The DUF2536 domain-containing protein from Bacillales presented a chemically mixed site, in which acidic side chains on a loop and a helix lay beside nonpolar strand residues and several lysines. A binder had to cover nonpolar surface while compensating any charges it withdrew from water.

Target sequence: MKEFTVCYTFDHEIITEKMIKELDVNKEDVEQEVVEMMERNKYFIVKNDQGNYIINSYLVRFVRIINERILVK

Starting antibody Fv: VH: EVQLQQSGPGLVKPSQTLSLTCAISGDSISSSRLRWNWIRQSPSRGLEWLGRTLIKGGVINDYAVSVKSRITINPDTSKNQFSLQLNSVTPEDTAVYYCARVPSGVGVGEPGFGFDVWGQGTMVTVSS VL: QAVVTQPASVSGSPGQSITISCTGTSSDLGDYLIFSWYQQHPGKAPKLIIYEDDKRPSGISYRFSGSKSGNTASLTISGLQAEDEANYYCSSFLNGYSFGGGTKVTVL

Backbone model:
């Protein structure tokens, strides 16, 4: 398994979430998932150690995969 | 609607090869977002994952350690199906065999790590 | 392969809630286990009811909920109905799949 850290950038705030995927999933696959999710949903929920965030997709300026690490081989 | 249709013989003699086929409708075996699995179920051993195949740049196979020396799973892109071959069977291989789909979880609402579509099951008895 | 353990049986009365536990390996990798839950009626294939610890597939009743704490997953069935009488299997993913032995749910 591997863990991706997804970073959503807004005008005044950065919100991150972690996504767990199988080893064959690459950064480009996760990027496409985020694009599809934001295209389909005006609002979506990000859960992290800071809390639950309801995100307005139209207010996101950038999305970036800032980390990728192997948890289990 | 995605459906998995299994075929193959229900009786196999000891030491022979168990061979089953799973035909896919409503999806493509070539999708890099889908993983195609074989699972078996018996009263003595319960549910047991045997292995999987996926196509992502090439064919990628993963097999359970317990059967790795005897198992082969092959995709067939022309027929949109995948097969199970289990060599050197014994009566302990008697089970209901299922094929099942696992999405990669990268699509919106896709159940990652979950077997979300199952074949109908094939009872295979290993007996002389 | 990690062994997952679940109780052999659980019973409840109609309208009650029941919880089935599923415990994976207690090793240092236990926190990385990803759990799913399956319902199986006699003579039928298993049906996915919970994936990624706590998520419901489309078409699964909200009466089914999942949770995870460390290496232990829980399936809760609220508002128990006669149709919920079935075998329930947990599965964990770590580097391959492991299934629990199954829990027979009886509706009294």

All structures were computed, and each effect on binding was judged from a model's assessment of the interface, not from measurement. The prefixes H: and L: mark the binder's heavy and light chains, numbered sequentially along each, and unprefixed residues belong to the target. Each mutant was compared with the baseline, the best design up to that point.

## Mutant 1: H:Arg52

With H:p.Arg52Phe in place, predicted binding fell sharply. This CDR-H2 arginine had formed a salt bridge with Glu22 in the target's acidic loop, and the mutant could not be placed reliably on the target. An uncharged ring presumably left the carboxylate poorly compensated.

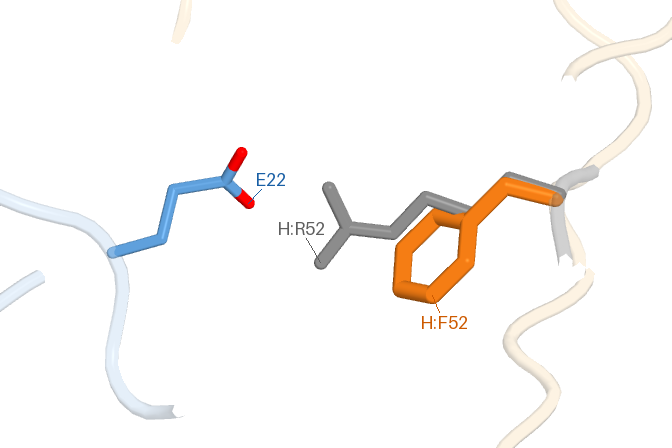
H:p.Arg52Phe overlaid on the baseline pose near target Glu22, with the old side chain gray, the new one orange and the target blue. Throughout, dashed lines are the polar contacts of just the one model drawn; the discussion ignores those that don't recur across predictions.

## Mutant 2: L:Tyr97

Given L:p.Tyr97Glu, modelled binding dropped steeply. The CDR-L3 tyrosine had only grazed Glu22, yet no dependable pose emerged for the mutant. Repulsion between neighbouring carboxylates was a likelier cause than the loss of so slight a contact.

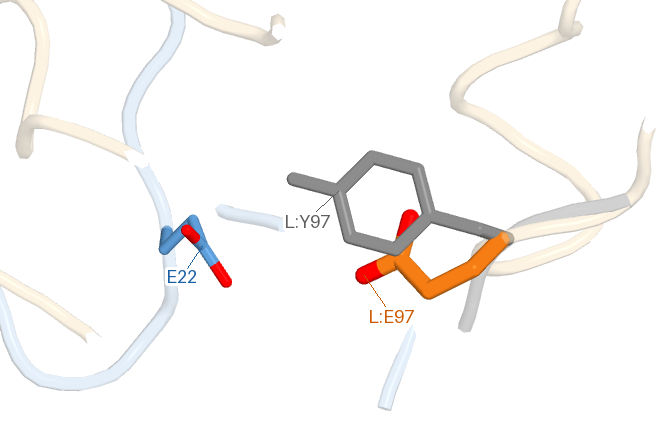
L:p.Tyr97Glu overlaid on the baseline pose near target Glu22.

## Mutant 3: L:Phe93

L:p.Phe93Leu was predicted to render the binder less potent than the baseline. Leucine preserved this CDR-L3 position's packing against Met1 and Glu22, but L:Ile34 left Met1, and H:Lys56 lost its packing and salt bridge with Asp24. New polar contacts, including an H:Arg52 salt bridge to Asp24, apparently did not compensate.

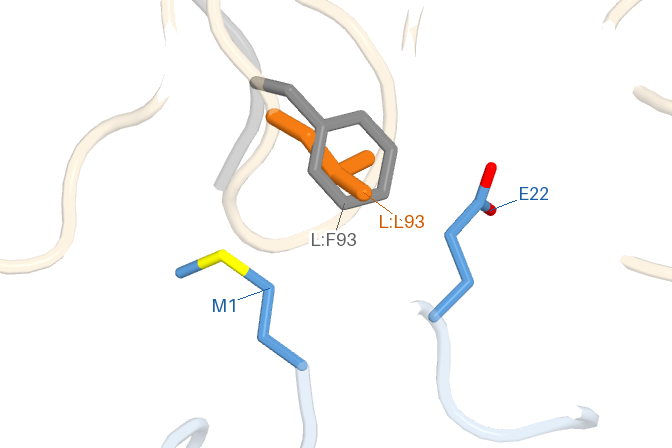
L:p.Phe93Leu beside target Met1 and Glu22.

## Mutant 4: H:Gly105

The computed binding outlook for H:p.Gly105Pro was strongly negative. The backbone of this CDR-H3 glycine had hydrogen-bonded to Lys21, whereas the mutant's placement was uncertain. Proline lacks an amide hydrogen and restricts backbone geometry, either of which could have disrupted that bond.

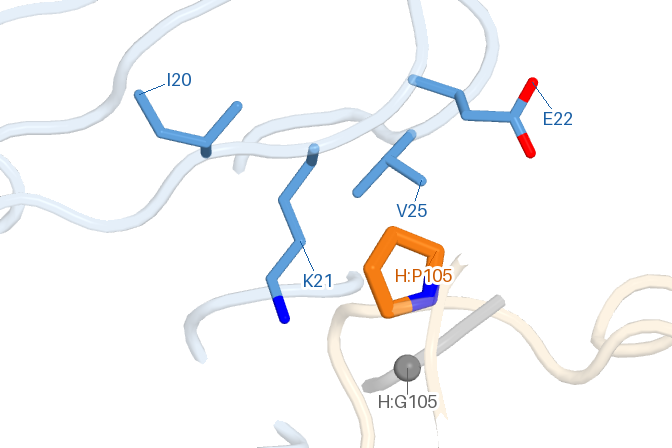
H:p.Gly105Pro overlaid on the baseline pose near target Ile20, Lys21, Glu22 and Val25.

## Mutant 5: L:Tyr97

Bearing L:p.Tyr97Pro, the binder was predicted to bind with roughly unchanged strength, and the baseline stood. The marginal contact with Glu22 lapsed, H:Phe113 gained packing against Met1, and H:Lys56 lost its salt bridge to Asp24. The ring thus seemed dispensable, which supported charge as the cause of the earlier glutamate penalty.

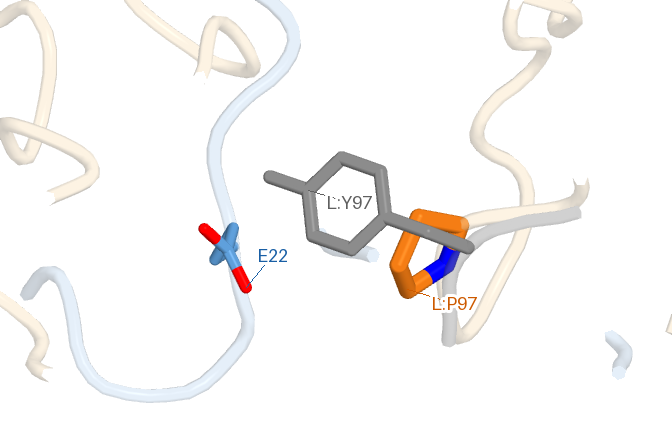
L:p.Tyr97Pro beside target Glu22.

## Mutant 6: H:Val106

With H:p.Val106Gln in place, computed binding fell markedly. The CDR-H3 valine had rested against Lys21 and Val25, and its replacement left no trustworthy model of the complex. A longer, polar side chain probably suited Val25 and the aliphatic stem of Lys21 poorly.

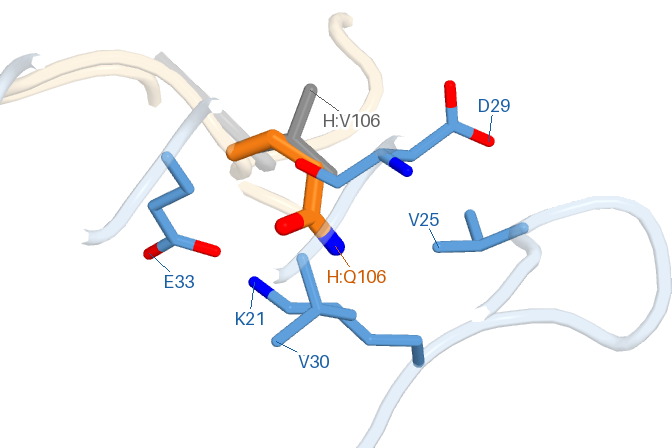
H:p.Val106Gln overlaid on the baseline pose near target Lys21, Val25 and Asp29.

## Mutant 7: H:Gly107

Given H:p.Gly107Arg, predicted binding rose, and the mutant became the baseline. Where the CDR-H3 glycine had scarcely reached Glu36 on the target helix, arginine formed a salt bridge, and the H:Val108 backbone gained a hydrogen bond to the same residue. These gains apparently outweighed the loss of salt bridges from H:Arg33 to Glu36 and H:Lys56 to Asp29, and of H:Val106 packing against Lys21.

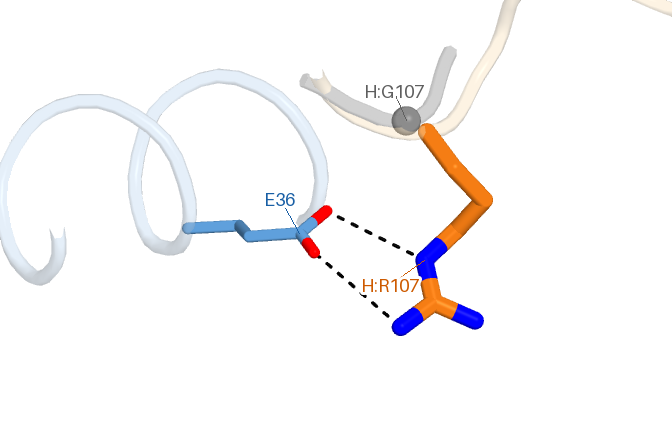
H:p.Gly107Arg beside target Glu36.

## Mutant 8: H:Lys56

H:p.Lys56Tyr was expected to make the binder far less potent. The CDR-H2 lysine had engaged Asp24 through packing, a salt bridge and a hydrogen bond to its backbone. Tyrosine yielded no convincing pose, plausibly because a phenol could not replace the positive charge.

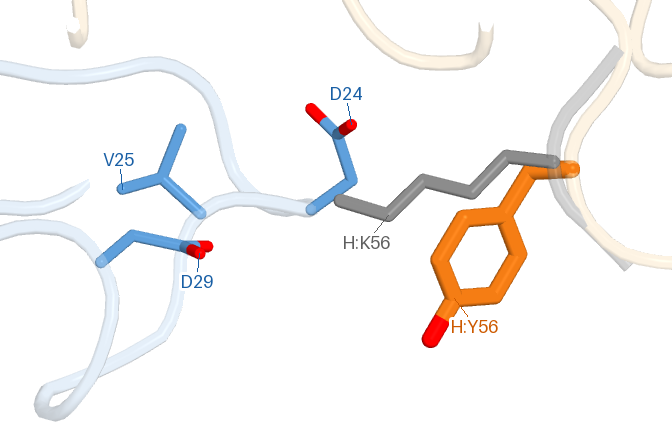
H:p.Lys56Tyr overlaid on the baseline pose near target Asp24, Val25 and Asp29.

## Mutant 9: L:Leu94

For L:p.Leu94Ser, the modelled binding outlook was positive, and the mutation joined H:p.Gly107Arg in the baseline. The CDR-L3 leucine had packed against Met1 and Val72, which serine merely brushed, while H:Phe113 gained contact with Met1. A smaller residue may have let its neighbours settle, although the contacts did not fully explain the gain.

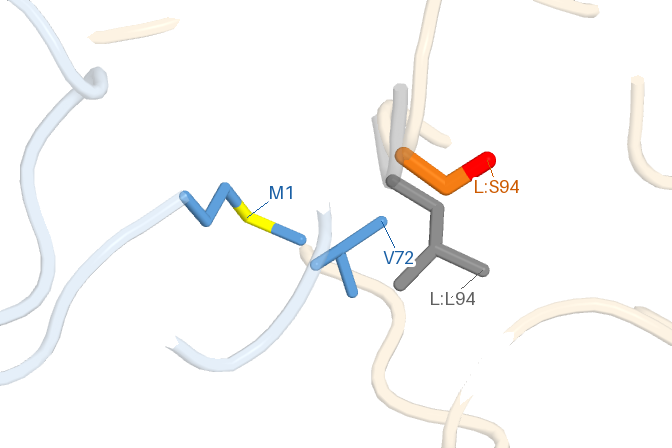
L:p.Leu94Ser beside target Met1 and Val72.

## Mutant 10: L:Tyr32

Bearing L:p.Tyr32Ile, the binder was predicted to bind less strongly. The CDR-L1 tyrosine had spanned Met1, Ile20 and Leu71, whereas isoleucine reached only Leu71. This nonpolar strand surface seemed to favor the breadth of a ring over a compact, branched side chain.

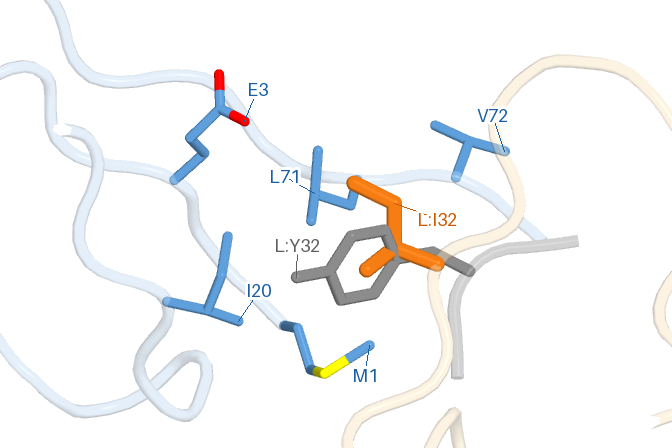
L:p.Tyr32Ile beside target Met1, Ile20 and Leu71.

## Mutant 11: L:Phe93

With L:p.Phe93Leu placed in the updated baseline, modelled binding fell sharply. Phenylalanine had lain against Met1, but leucine packed against Glu22 instead. Added packing elsewhere, including L:Leu29 against Met1, did not offset the change. Leucine was thus disfavored in both backgrounds, perhaps more so here because it no longer reached Met1.

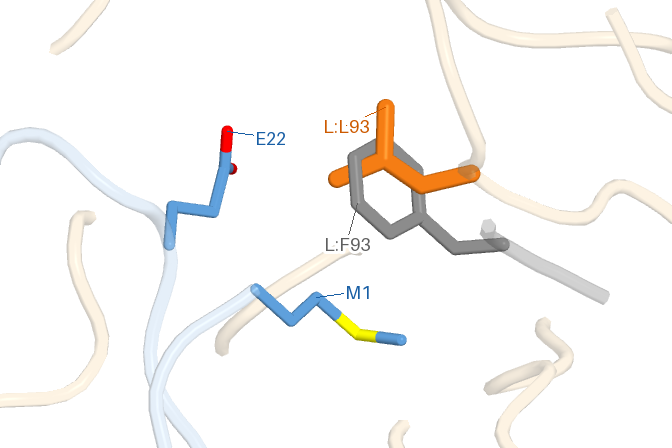
L:p.Phe93Leu with target Met1 and Glu22.

## Mutant 12: L:Asn95

Given L:p.Asn95Gln, predicted binding stayed about level, and the mutation was not retained. The CDR-L3 asparagine had made only glancing contact with Val72 and Lys73. The longer glutamine packed against Val72 and hydrogen-bonded to the Lys73 backbone, but these contacts brought no evident benefit.

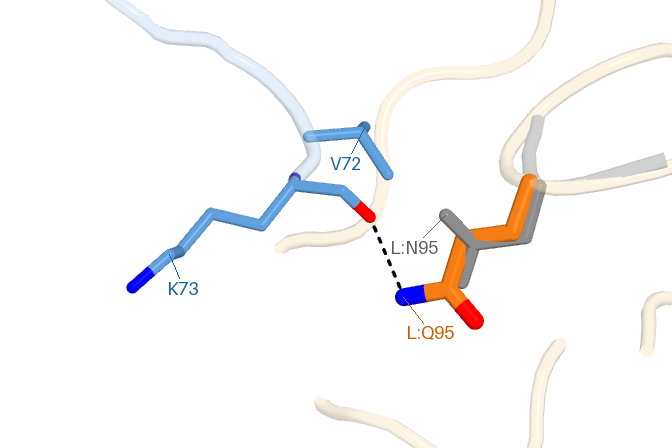
L:p.Asn95Gln beside target Val72 and Lys73.

## Mutant 13: H:Lys56

H:p.Lys56Phe was computed to leave the binder much less potent. Phenylalanine could supply neither the lysine's salt bridge nor its hydrogen bond to Asp24, and the binding mode was unresolved. As with tyrosine, loss of the cation was a likely cause, though ring bulk may have contributed.

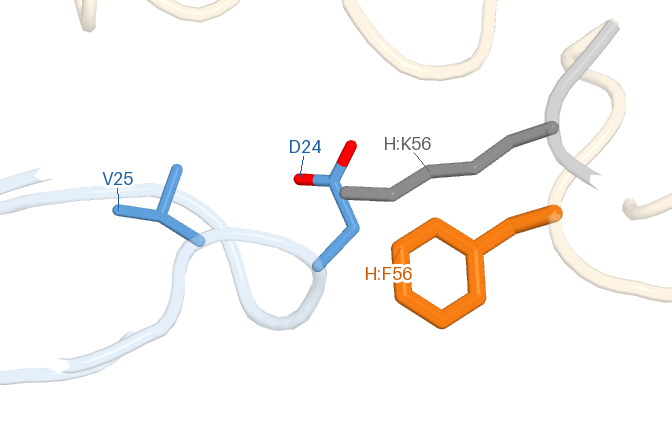
H:p.Lys56Phe beside target Asp24 and Val25.

## Mutant 14: H:Phe113

The predicted binding outlook for H:p.Phe113Tyr was strongly negative. This CDR-H3 phenylalanine had nestled against Met1, Ile20, Lys21 and Glu22. Tyrosine hydrogen-bonded to the backbone of Ile20 and Glu22 but gave up packing against Ile20 and Lys21, and H:Val106 lost contact with Asp29. Accommodating the hydroxyl probably cost more in packing and desolvation than its bonds returned.

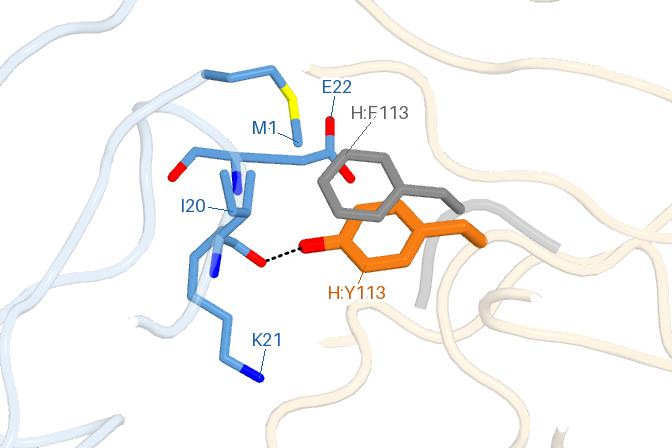
H:p.Phe113Tyr beside target Met1, Ile20, Lys21 and Glu22.

## Mutant 15: L:Asn95

Bearing L:p.Asn95Arg, the binder was predicted to bind more strongly, and the mutation was kept. Arginine replaced the asparagine's faint contacts with packing against Val72 and a hydrogen bond to the Lys73 backbone. Glutamine had done the same without benefit, so contacts alone did not explain the gain. The positive charge may have complemented the terminal carboxylate of the modelled target chain.

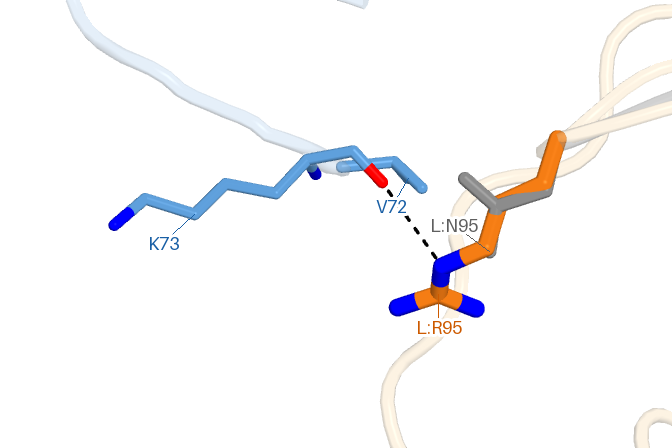
L:p.Asn95Arg beside target Val72 and Lys73.

## The resulting design

The best design combined H:p.Gly107Arg, L:p.Leu94Ser and L:p.Asn95Arg. Its interface was modelled with confidence, and its predicted binding was far better than that of the starting Fv.

Final sequences: VH: EVQLQQSGPGLVKPSQTLSLTCAISGDSISSSRLRWNWIRQSPSRGLEWLGRTLIKGGVINDYAVSVKSRITINPDTSKNQFSLQLNSVTPEDTAVYYCARVPSGVRVGEPGFGFDVWGQGTMVTVSS VL: QAVVTQPASVSGSPGQSITISCTGTSSDLGDYLIFSWYQQHPGKAPKLIIYEDDKRPSGISYRFSGSKSGNTASLTISGLQAEDEANYYCSSFSRGYSFGGGTKVTVL

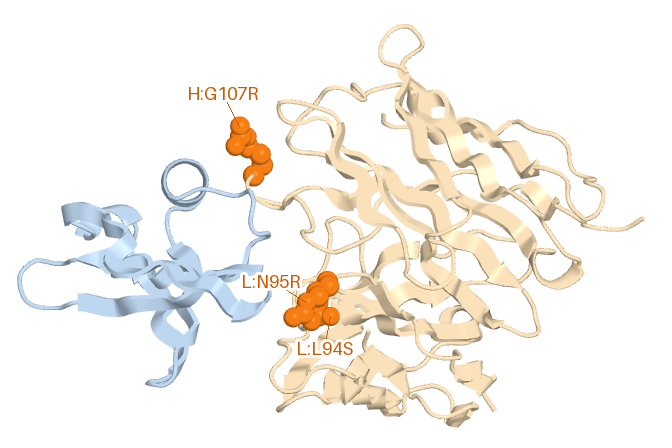
The final complex, with the target pale blue, the binder pale orange, and H:Arg107, L:Ser94 and L:Arg95 as orange spheres.

Overall, the predictions favored cations facing the acidic loop, where H:Arg35, H:Arg52 and H:Lys56 together engaged Glu22 and Asp24. Over the strand surface around Met1 and Ile20, they favored aromatic rings at H:Phe113, L:Tyr32 and L:Phe93. CDR-H3 fared best with an unhindered backbone at H:Gly105 and a compact nonpolar residue at H:Val106. H:Val108 and L:Ile34 added packing, and L:Asp54 paired with Lys47, but these positions, like H:Arg35, were never varied.

The predictions also favored a small residue at L:Ser94 and arginine at L:Arg95 and H:Arg107, although the latter's salt bridge to Glu36 was not among the final contacts. They argued against replacing the loop-facing cations with rings, placing an acid beside Glu22, putting proline at H:Gly105, trading the rings over Met1 for aliphatic side chains, or adding polarity at H:Val106 or H:Phe113.